# Designing a minibinder against LacA

The target is galactose-6-phosphate isomerase subunit LacA from Clostridium acetobutylicum.

Target sequence: MKIAIGADTDGFELKEHLKNYLKSKGIEVIDKTPEKGINLVKSASLVAQAVMNKEADRAVAIDEYGAGSFMVGAKHKGIICAEVSDEHSAKMTSQHNSANMLAIGAGIVGKRLAEGMLDAYIAEKYAGGRHQIRVDMLNKML

Starting binder: SLEDRFSPEQLEEMEEWRRVMREGREAILRREDQAREEHGVTQEEFDAWFENVMRKALEEFRRQFGLGEDFDDSFFG

A model of the two together, with the target as the first chain:
């Protein structure tokens, strides 16, 4: 599994942490924003395009609230983006096994919660559905 | 005016935001019936979620460009 990761300035520190975390789990990570200072629209577009172009299997975009990256993901044809903001929402969400992009708010979740969210997201692929992340857009509304 | 307050690069970024807000909004609305049916939610719940997402995206835009609460979503169409 290859994961494209990117962040704007606000999400950069969390992105660096999650990149190292994923690499420590043996996951190939493609960092689309290796240097700080890329704006949100560009960072989220780069990771969405990496999935569209088959460079990566999934994308993770990080900004302050996650909503901007979700909006960017939503406009890309072939991208099913999910905004994940807590482990409870991730466990209560259902239905899109096909979500190929996550939007995460660095001002909303801490490092350990973000790790747990990614573990559950990735474990679905490795565990054959033992911990399915079903991102429910509507559970995140609330 | 925005042209007086922002660099050409910032103005280009603002225009990219305008496209994202418009196109993302349309894409979400085109999927509304599917999302409601697949997740069993009411129109009112969907509308509340949609308003919350748009509000957060506007807040991210304002913060990125140092704009106040008097800057509203009319910029995006």
């Amino acid at each position: 599994m290859k994961i494209a990761i990117g962040a704007d300035t606000d999400g950069f520190e969390l992105k660096e942490h999650l990149k190292n975390y994923l690499k420590s789990k043996g996951i190939e990570v493609i960092d689309k924003t290796p240097e700080k200072g890329i704006n949100l629209v560009k960072s989220a577009s780069l990771v969405a395009q990496a999935v569209m172009n088959k460079e990566a299997d999934r994308a993770v975009a990080i900004d302050e609230y996650g909503a901007g990256s979700f909006m960017v993901g939503a406009k890309h044809k072939g991208i099913i983006c999910a905004e994940v903001s807590d482990e409870h929402s991730a466990k209560m969400t259902s239905q899109h096994n096909s979500a190929n992009m996550l939007a995460i708010g660095a001002g909303i979740v801490g490092k350990r919660l973000a790790e747990g969210m990614l573990d559950a997201y990735i474990a679905e692929k490795y565990a054959g559905g033992r911990h399915q992340i079903r991102v429910d857009m509507l559970n995140k509304m609330l | 005016s925005l042209e007086d307050r922002f660099s050409p690069e910032q103005l280009e970024e603002m225009e990219e935001w305008r496209r994202v807000m418009r196109e993302g909004r349309e894409a979400i609305l085109r999927r509304e019936d599917q999302a409601r049916e697949e997740h069993g939610v009411t129109q009112e719940e969907f509308d509340a979620w949609f308003e919350n997402v748009m509000r957060k995206a506007l807040e991210e835009f304002r913060r990125q460009f140092g704009l106040g609460e008097d800057f509203d979503d009319s910029f995006f169409g």

All structures and binding changes here are computed predictions, not laboratory measurements.

## Step 1

If the binder receives W17N, H39N, E45H and F46W, is predicted binding stronger or weaker?

Result: Far weaker, with no reliable pose. In the parent, Trp17 rests against target Leu40 and Val41, and His39 against target Gln95 and Leu138; binder Glu45 and Phe46 make no lasting contact. A polar asparagine probably suits the hydrophobic patch beside position 17 poorly, though no mutation is tested alone. The starting binder remains the parent.

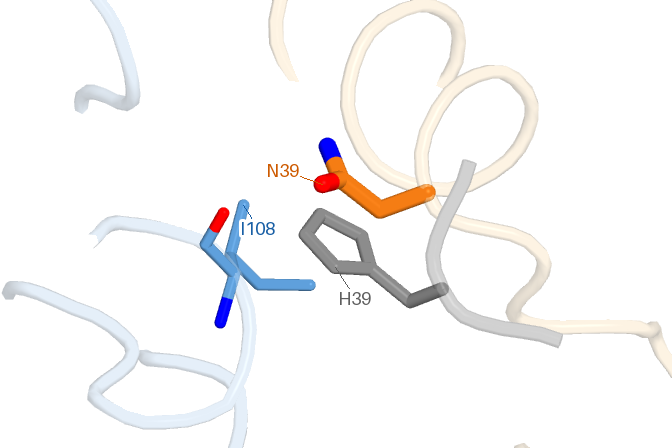
H39N near target Ile108, with the parent overlaid on the new pose, the old side chain gray, the new one orange and target residues blue. Here and below, any dashes link polar atoms that lie close in one sampled model; the text follows the consensus of the predictions, so the two can differ.

## Step 2

Is predicted binding diminished in the variant carrying R5D, G24A, H39D and Q64M?

Result: No, it is about the same. The pose shifts, and binder Asp39 trades histidine's packing for a salt bridge with target Arg134. Binder Ala24 and Met64 lean on target Met71 and Leu40 respectively, which their predecessors only graze, while position 5 stays unengaged. The new contacts bring no net benefit, so the parent is kept.

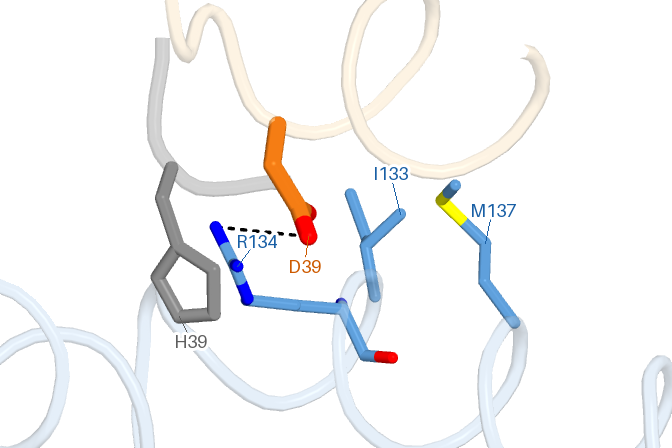
H39D with target Ile133, Arg134 and Met137, the parent overlaid on the new pose.

## Step 3

Do V53Y and E60D leave the target bound more firmly in the prediction than the parent does?

Result: No, far less firmly, and the binder cannot be placed with confidence. The parent's Val53 sits against target Phe70 and Met71, while its Glu60 hydrogen-bonds to the backbone of target Ala67 and Gly68. Tyrosine may crowd the first site, or the shorter aspartate may fail to reach the second. Neither is kept.

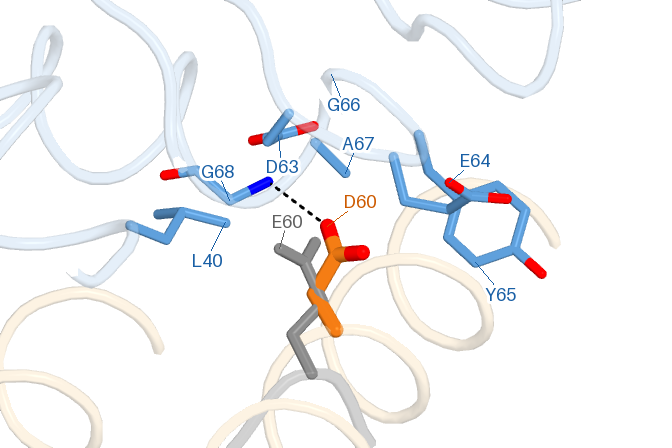
E60D with target Leu40 and Asp63 through Gly68.

## Step 4

Give a verdict on V41I with R63Y: tighter, looser or the same predicted binding?

Result: Slightly tighter. Binder loop residue 41 moves from target Leu138 to Met92 and Gln95. Binder Tyr63 replaces arginine's salt bridge to target Asp10 with a hydrogen bond and lies against target Asp10, Glu64 and Tyr65. Broader packing may offset the lost charge pair, and new hydrogen bonds from binder Lys56, Glu60 and Gln64 may help. Both mutations carry forward.

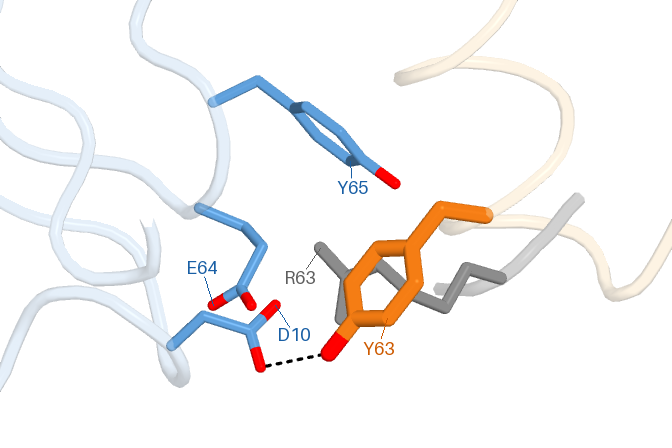
R63Y with target Asp10, Glu64 and Tyr65.

## Step 5

A quick check on I41V with K56M: predicted gain, loss or wash?

Result: Gain. The parent's Lys56, on the second helix, hydrogen-bonds to target Ser85 and pairs with target Asp86. Methionine instead nestles against target Ala67 and Ser85, suggesting that nonpolar packing serves this spot better than charge. The restored binder Val41 still touches target Met92 and may share the credit. This variant becomes the parent.

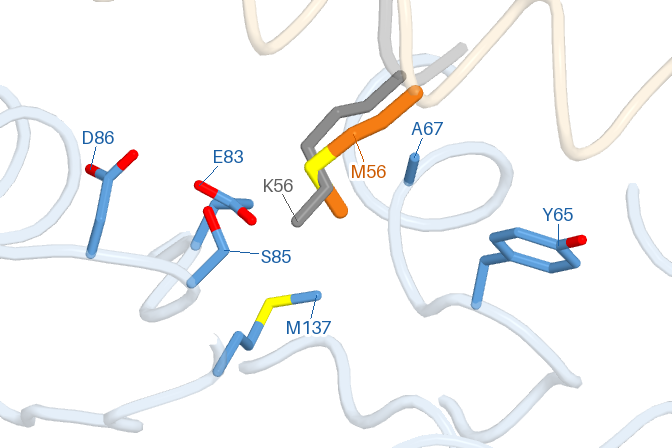
K56M with target Tyr65, Ala67, Glu83, Ser85, Asp86 and Met137.

## Step 6

With V20D and H39Q, would you expect a stronger or weaker binder?

Result: Far weaker in the prediction, with no dependable pose. The parent's Val20 fits among target Val41, Met71, Val72 and Lys75, while its His39 touches target Ser94. Burying a carboxylate in valine's largely hydrophobic niche is the likelier problem, although H39Q cannot be cleared. The parent stays.

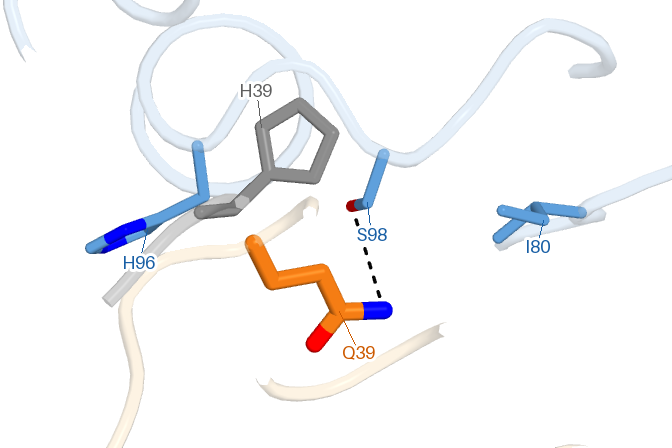
H39Q with target Ile80, His96 and Ser98, the parent overlaid on the new pose.

## Step 7

Do G24V and M56W diminish modelled binding?

Result: Yes, greatly, and no convincing pose emerges. The parent's Gly24 skims target Met71, Ala74 and Lys75, and its Met56 meets target Ala67 and Ser85. Branched valine and rigid tryptophan both add bulk, so either could hold its helix away from the target. Both are dropped.

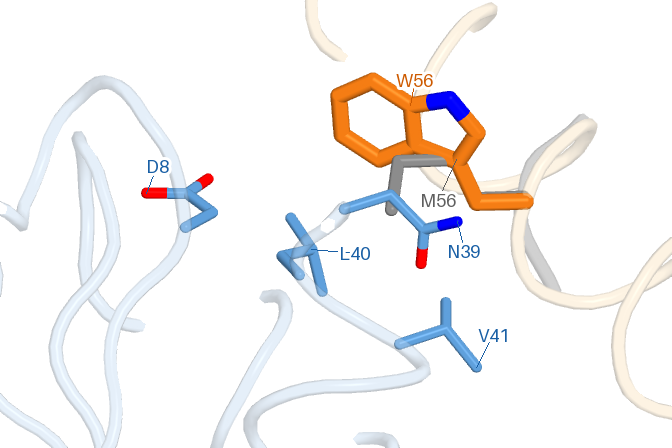
M56W with target Asp8, Asn39, Leu40 and Val41, the parent overlaid on the new pose.

## Step 8

Is the target predicted to be held more firmly after G24L and N52S?

Result: No, far less firmly, and the binder's placement is uncertain. Leucine may not fit where binder Gly24 approaches the target helix. Serine, being shorter, may also forfeit the hydrogen bond from binder Asn52 to target Asp86. The parent is unchanged.

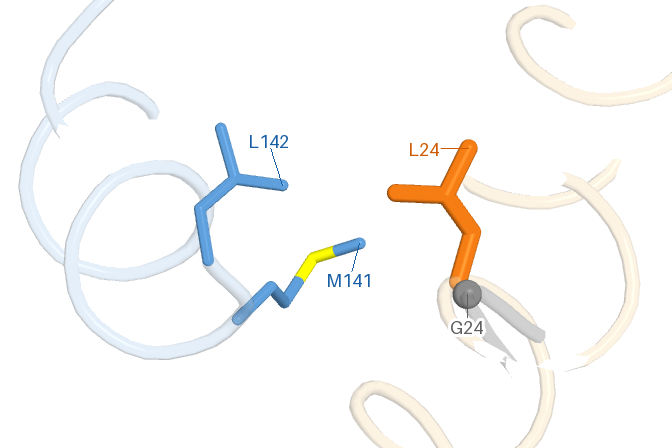
G24L with target Met141 and Leu142, the parent overlaid on the new pose.

## Step 9

What is your verdict on R36K with Y63R: is computed binding tighter, looser or the same?

Result: Much looser. Binder position 36 has no stable contact either way. Binder Arg63 gains salt bridges to target Asp10 and Glu64 but loses tyrosine's packing against target Asp10 and Tyr65. The pose shifts, separating binder Met21 from target Met71. In this parent the new charge pairs apparently do not offset the rearrangement, though the contacts leave the cause unclear. Neither mutation is kept.

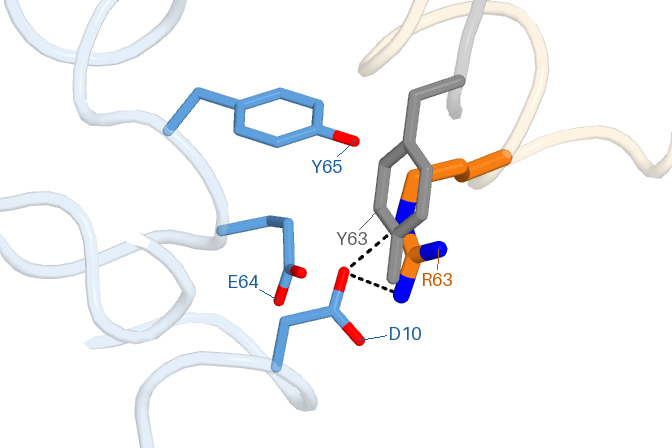
Y63R with target Asp10, Glu64 and Tyr65.

## Step 10

V20F with E60Q: gain, loss or wash in predicted affinity?

Result: A large loss, without a trustworthy pose. Phenylalanine is hydrophobic but may overfill the niche of binder Val20. The parent's Glu60 hydrogen-bonds to the backbone of target Glu64, Tyr65, Ala67 and Gly68, a loop that may hold a neutral amide less well than a carboxylate. Either mutation could be responsible, and the parent stays.

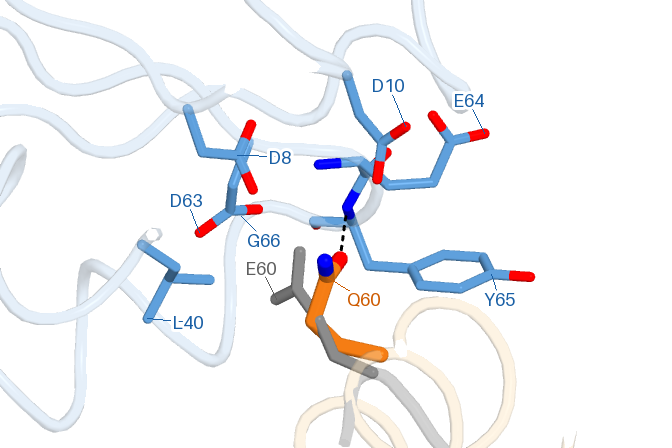
E60Q with target Asp8, Asp10, Leu40 and Asp63 through Gly66.

## Step 11

If W49Y and E60Q are made together, is the modelled binder stronger or weaker?

Result: Far weaker. Binder Tyr49 keeps tryptophan's partners, target Phe70, His88, Ser89 and Met92. Binder Gln60 turns a like-charge encounter with target Asp63 into a hydrogen bond, yet loses the backbone bonds to target Glu64 and Tyr65. Gripping this loop may matter more than relieving repulsion, though the smaller ring at 49 could also cost something. Both are discarded.

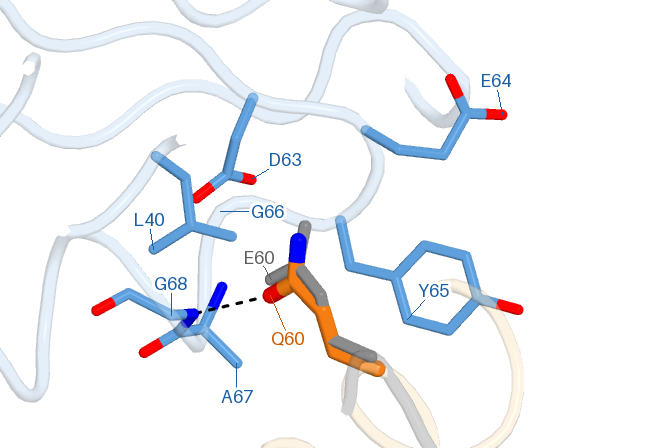
E60Q with target Leu40 and Asp63 through Gly68.

## Step 12

Is predicted binding diminished by W17F, Y63R, Q64N and G68D?

Result: No, it is enhanced. Binder Phe17 still covers target Leu40 and Val41, and binder Asp68 makes no lasting contact. Where the parent's Gln64 only brushes the surface, Asn64 hydrogen-bonds to target Asp8 and the backbone of target Leu40. Binder Arg63 forms the same salt bridges as in step 9, so its value seems to depend on its surroundings, perhaps on anchoring by Asn64. All four mutations enter the new parent.

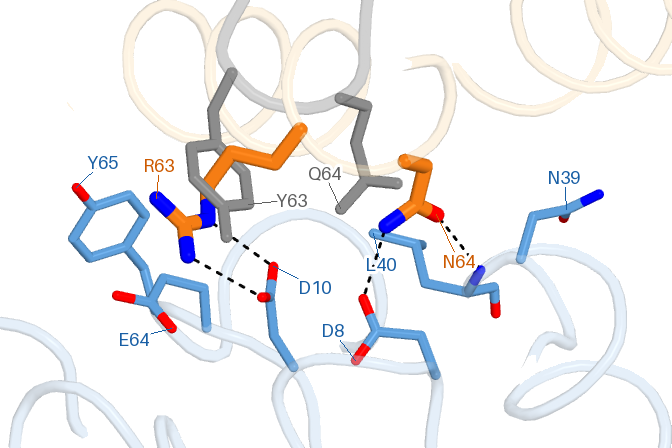
Y63R and Q64N with target Asp8, Asp10, Asn39, Leu40, Glu64 and Tyr65.

## Step 13

Judge F17W, F50L, M56K and N64E: tighter, looser or the same in the prediction?

Result: Much looser, with a shifted pose. Binder Glu64 loses asparagine's hydrogen bonds and may be repelled by target Asp8. Binder Lys56 exchanges target Ala67 for Asp86, binder Leu50 loses a faint touch on target Met71, and binder Trp17 keeps phenylalanine's partners. Positions 64 and 56 are plausible causes, but neither is isolated. The parent is retained.

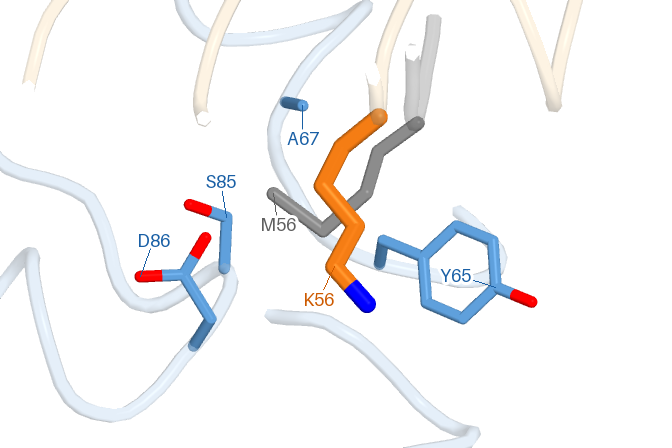
M56K with target Tyr65, Ala67, Ser85 and Asp86.

## Step 14

A quick check on G24I, H39D, R63H and N64M: computed gain, loss or wash?

Result: A large loss, leaving no credible pose. The mutations replace the parent's hydrogen-bonding His39 and Asn64 and its salt-bridging Arg63. Binder Asp39 and Met64 are tolerated in step 2, albeit in another parent, so suspicion falls more on crowding by Ile24 or the lost charge at 63. None carries forward.

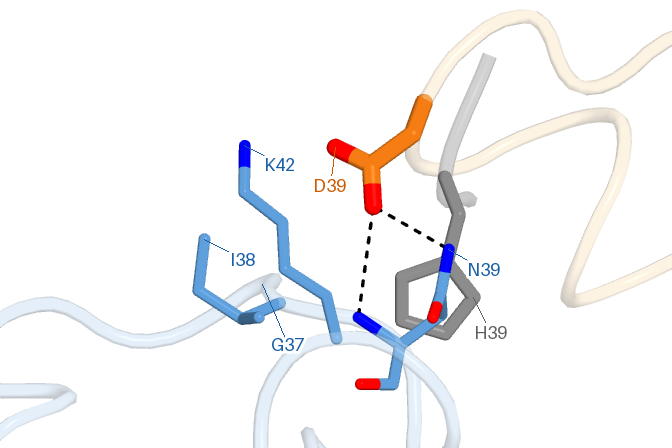
H39D with target Gly37, Ile38, Asn39 and Lys42, the parent overlaid on the new pose.

## Step 15

Would E13Y, H39W, R63N and N64K make predicted binding stronger or weaker?

Result: Far weaker. Binder Trp39 spreads over target Met92, Gln95 and His96, and binder Lys64 pairs with target Asp8 and Asp10. However, binder Tyr13 gives up the salt bridge to target Lys42, and binder Asn63 those to target Asp10 and Glu64. The pose shifts, taking binder Phe17 off target Leu40 and Val41. These losses seem to outweigh the additions, and the parent stands.

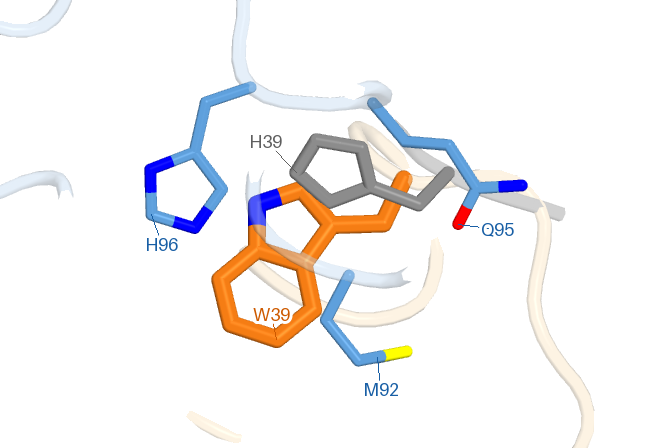
H39W with target Met92, Gln95 and His96.

## The final design and what LacA favors

The best design comes from step 12 and is predicted to bind far better than the start. Its net mutations are W17F, K56M, Q64N and G68D.

Final binder: SLEDRFSPEQLEEMEEFRRVMREGREAILRREDQAREEHGVTQEEFDAWFENVMRMALEEFRRNFGLDEDFDDSFFG

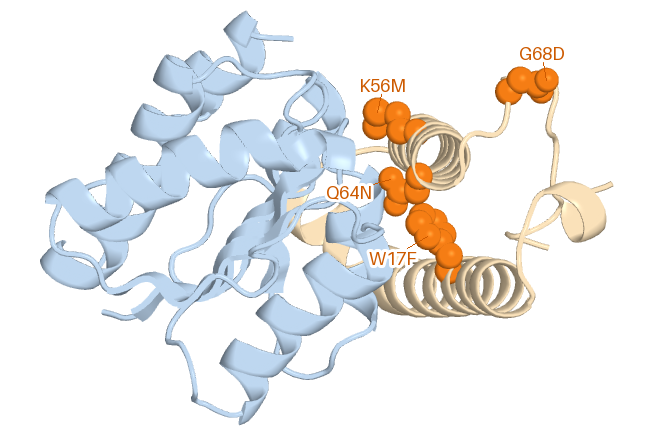
The final complex, with the target pale blue, the binder pale orange and side chains that differ from the start as orange spheres.

Because mutations always come in groups, preferences at single positions are inferences. On the binder's first helix, the predictions favor an aromatic residue at 17 over target Leu40 and Val41, a compact hydrophobic valine at 20, and glycine or alanine at 24. Binder Glu13 and Glu23 complement target Lys42 and Lys75.

On the second helix, they favor Trp49 and Val53 against the patch around target Phe70 and Met71, and flexible Met56 beside target Tyr65 and Ala67. Binder Glu60 grips the target backbone from Tyr65 to Gly68, while Arg63 together with Asn64 engages the acidic target residues Asp8, Asp10 and Glu64.

The predictions disfavor variants with a small polar residue at binder position 17, charge or bulk at 20, valine or anything larger at 24, or a shortened or neutralized Glu60. Extra contacts elsewhere do not appear to repay disturbing these anchors.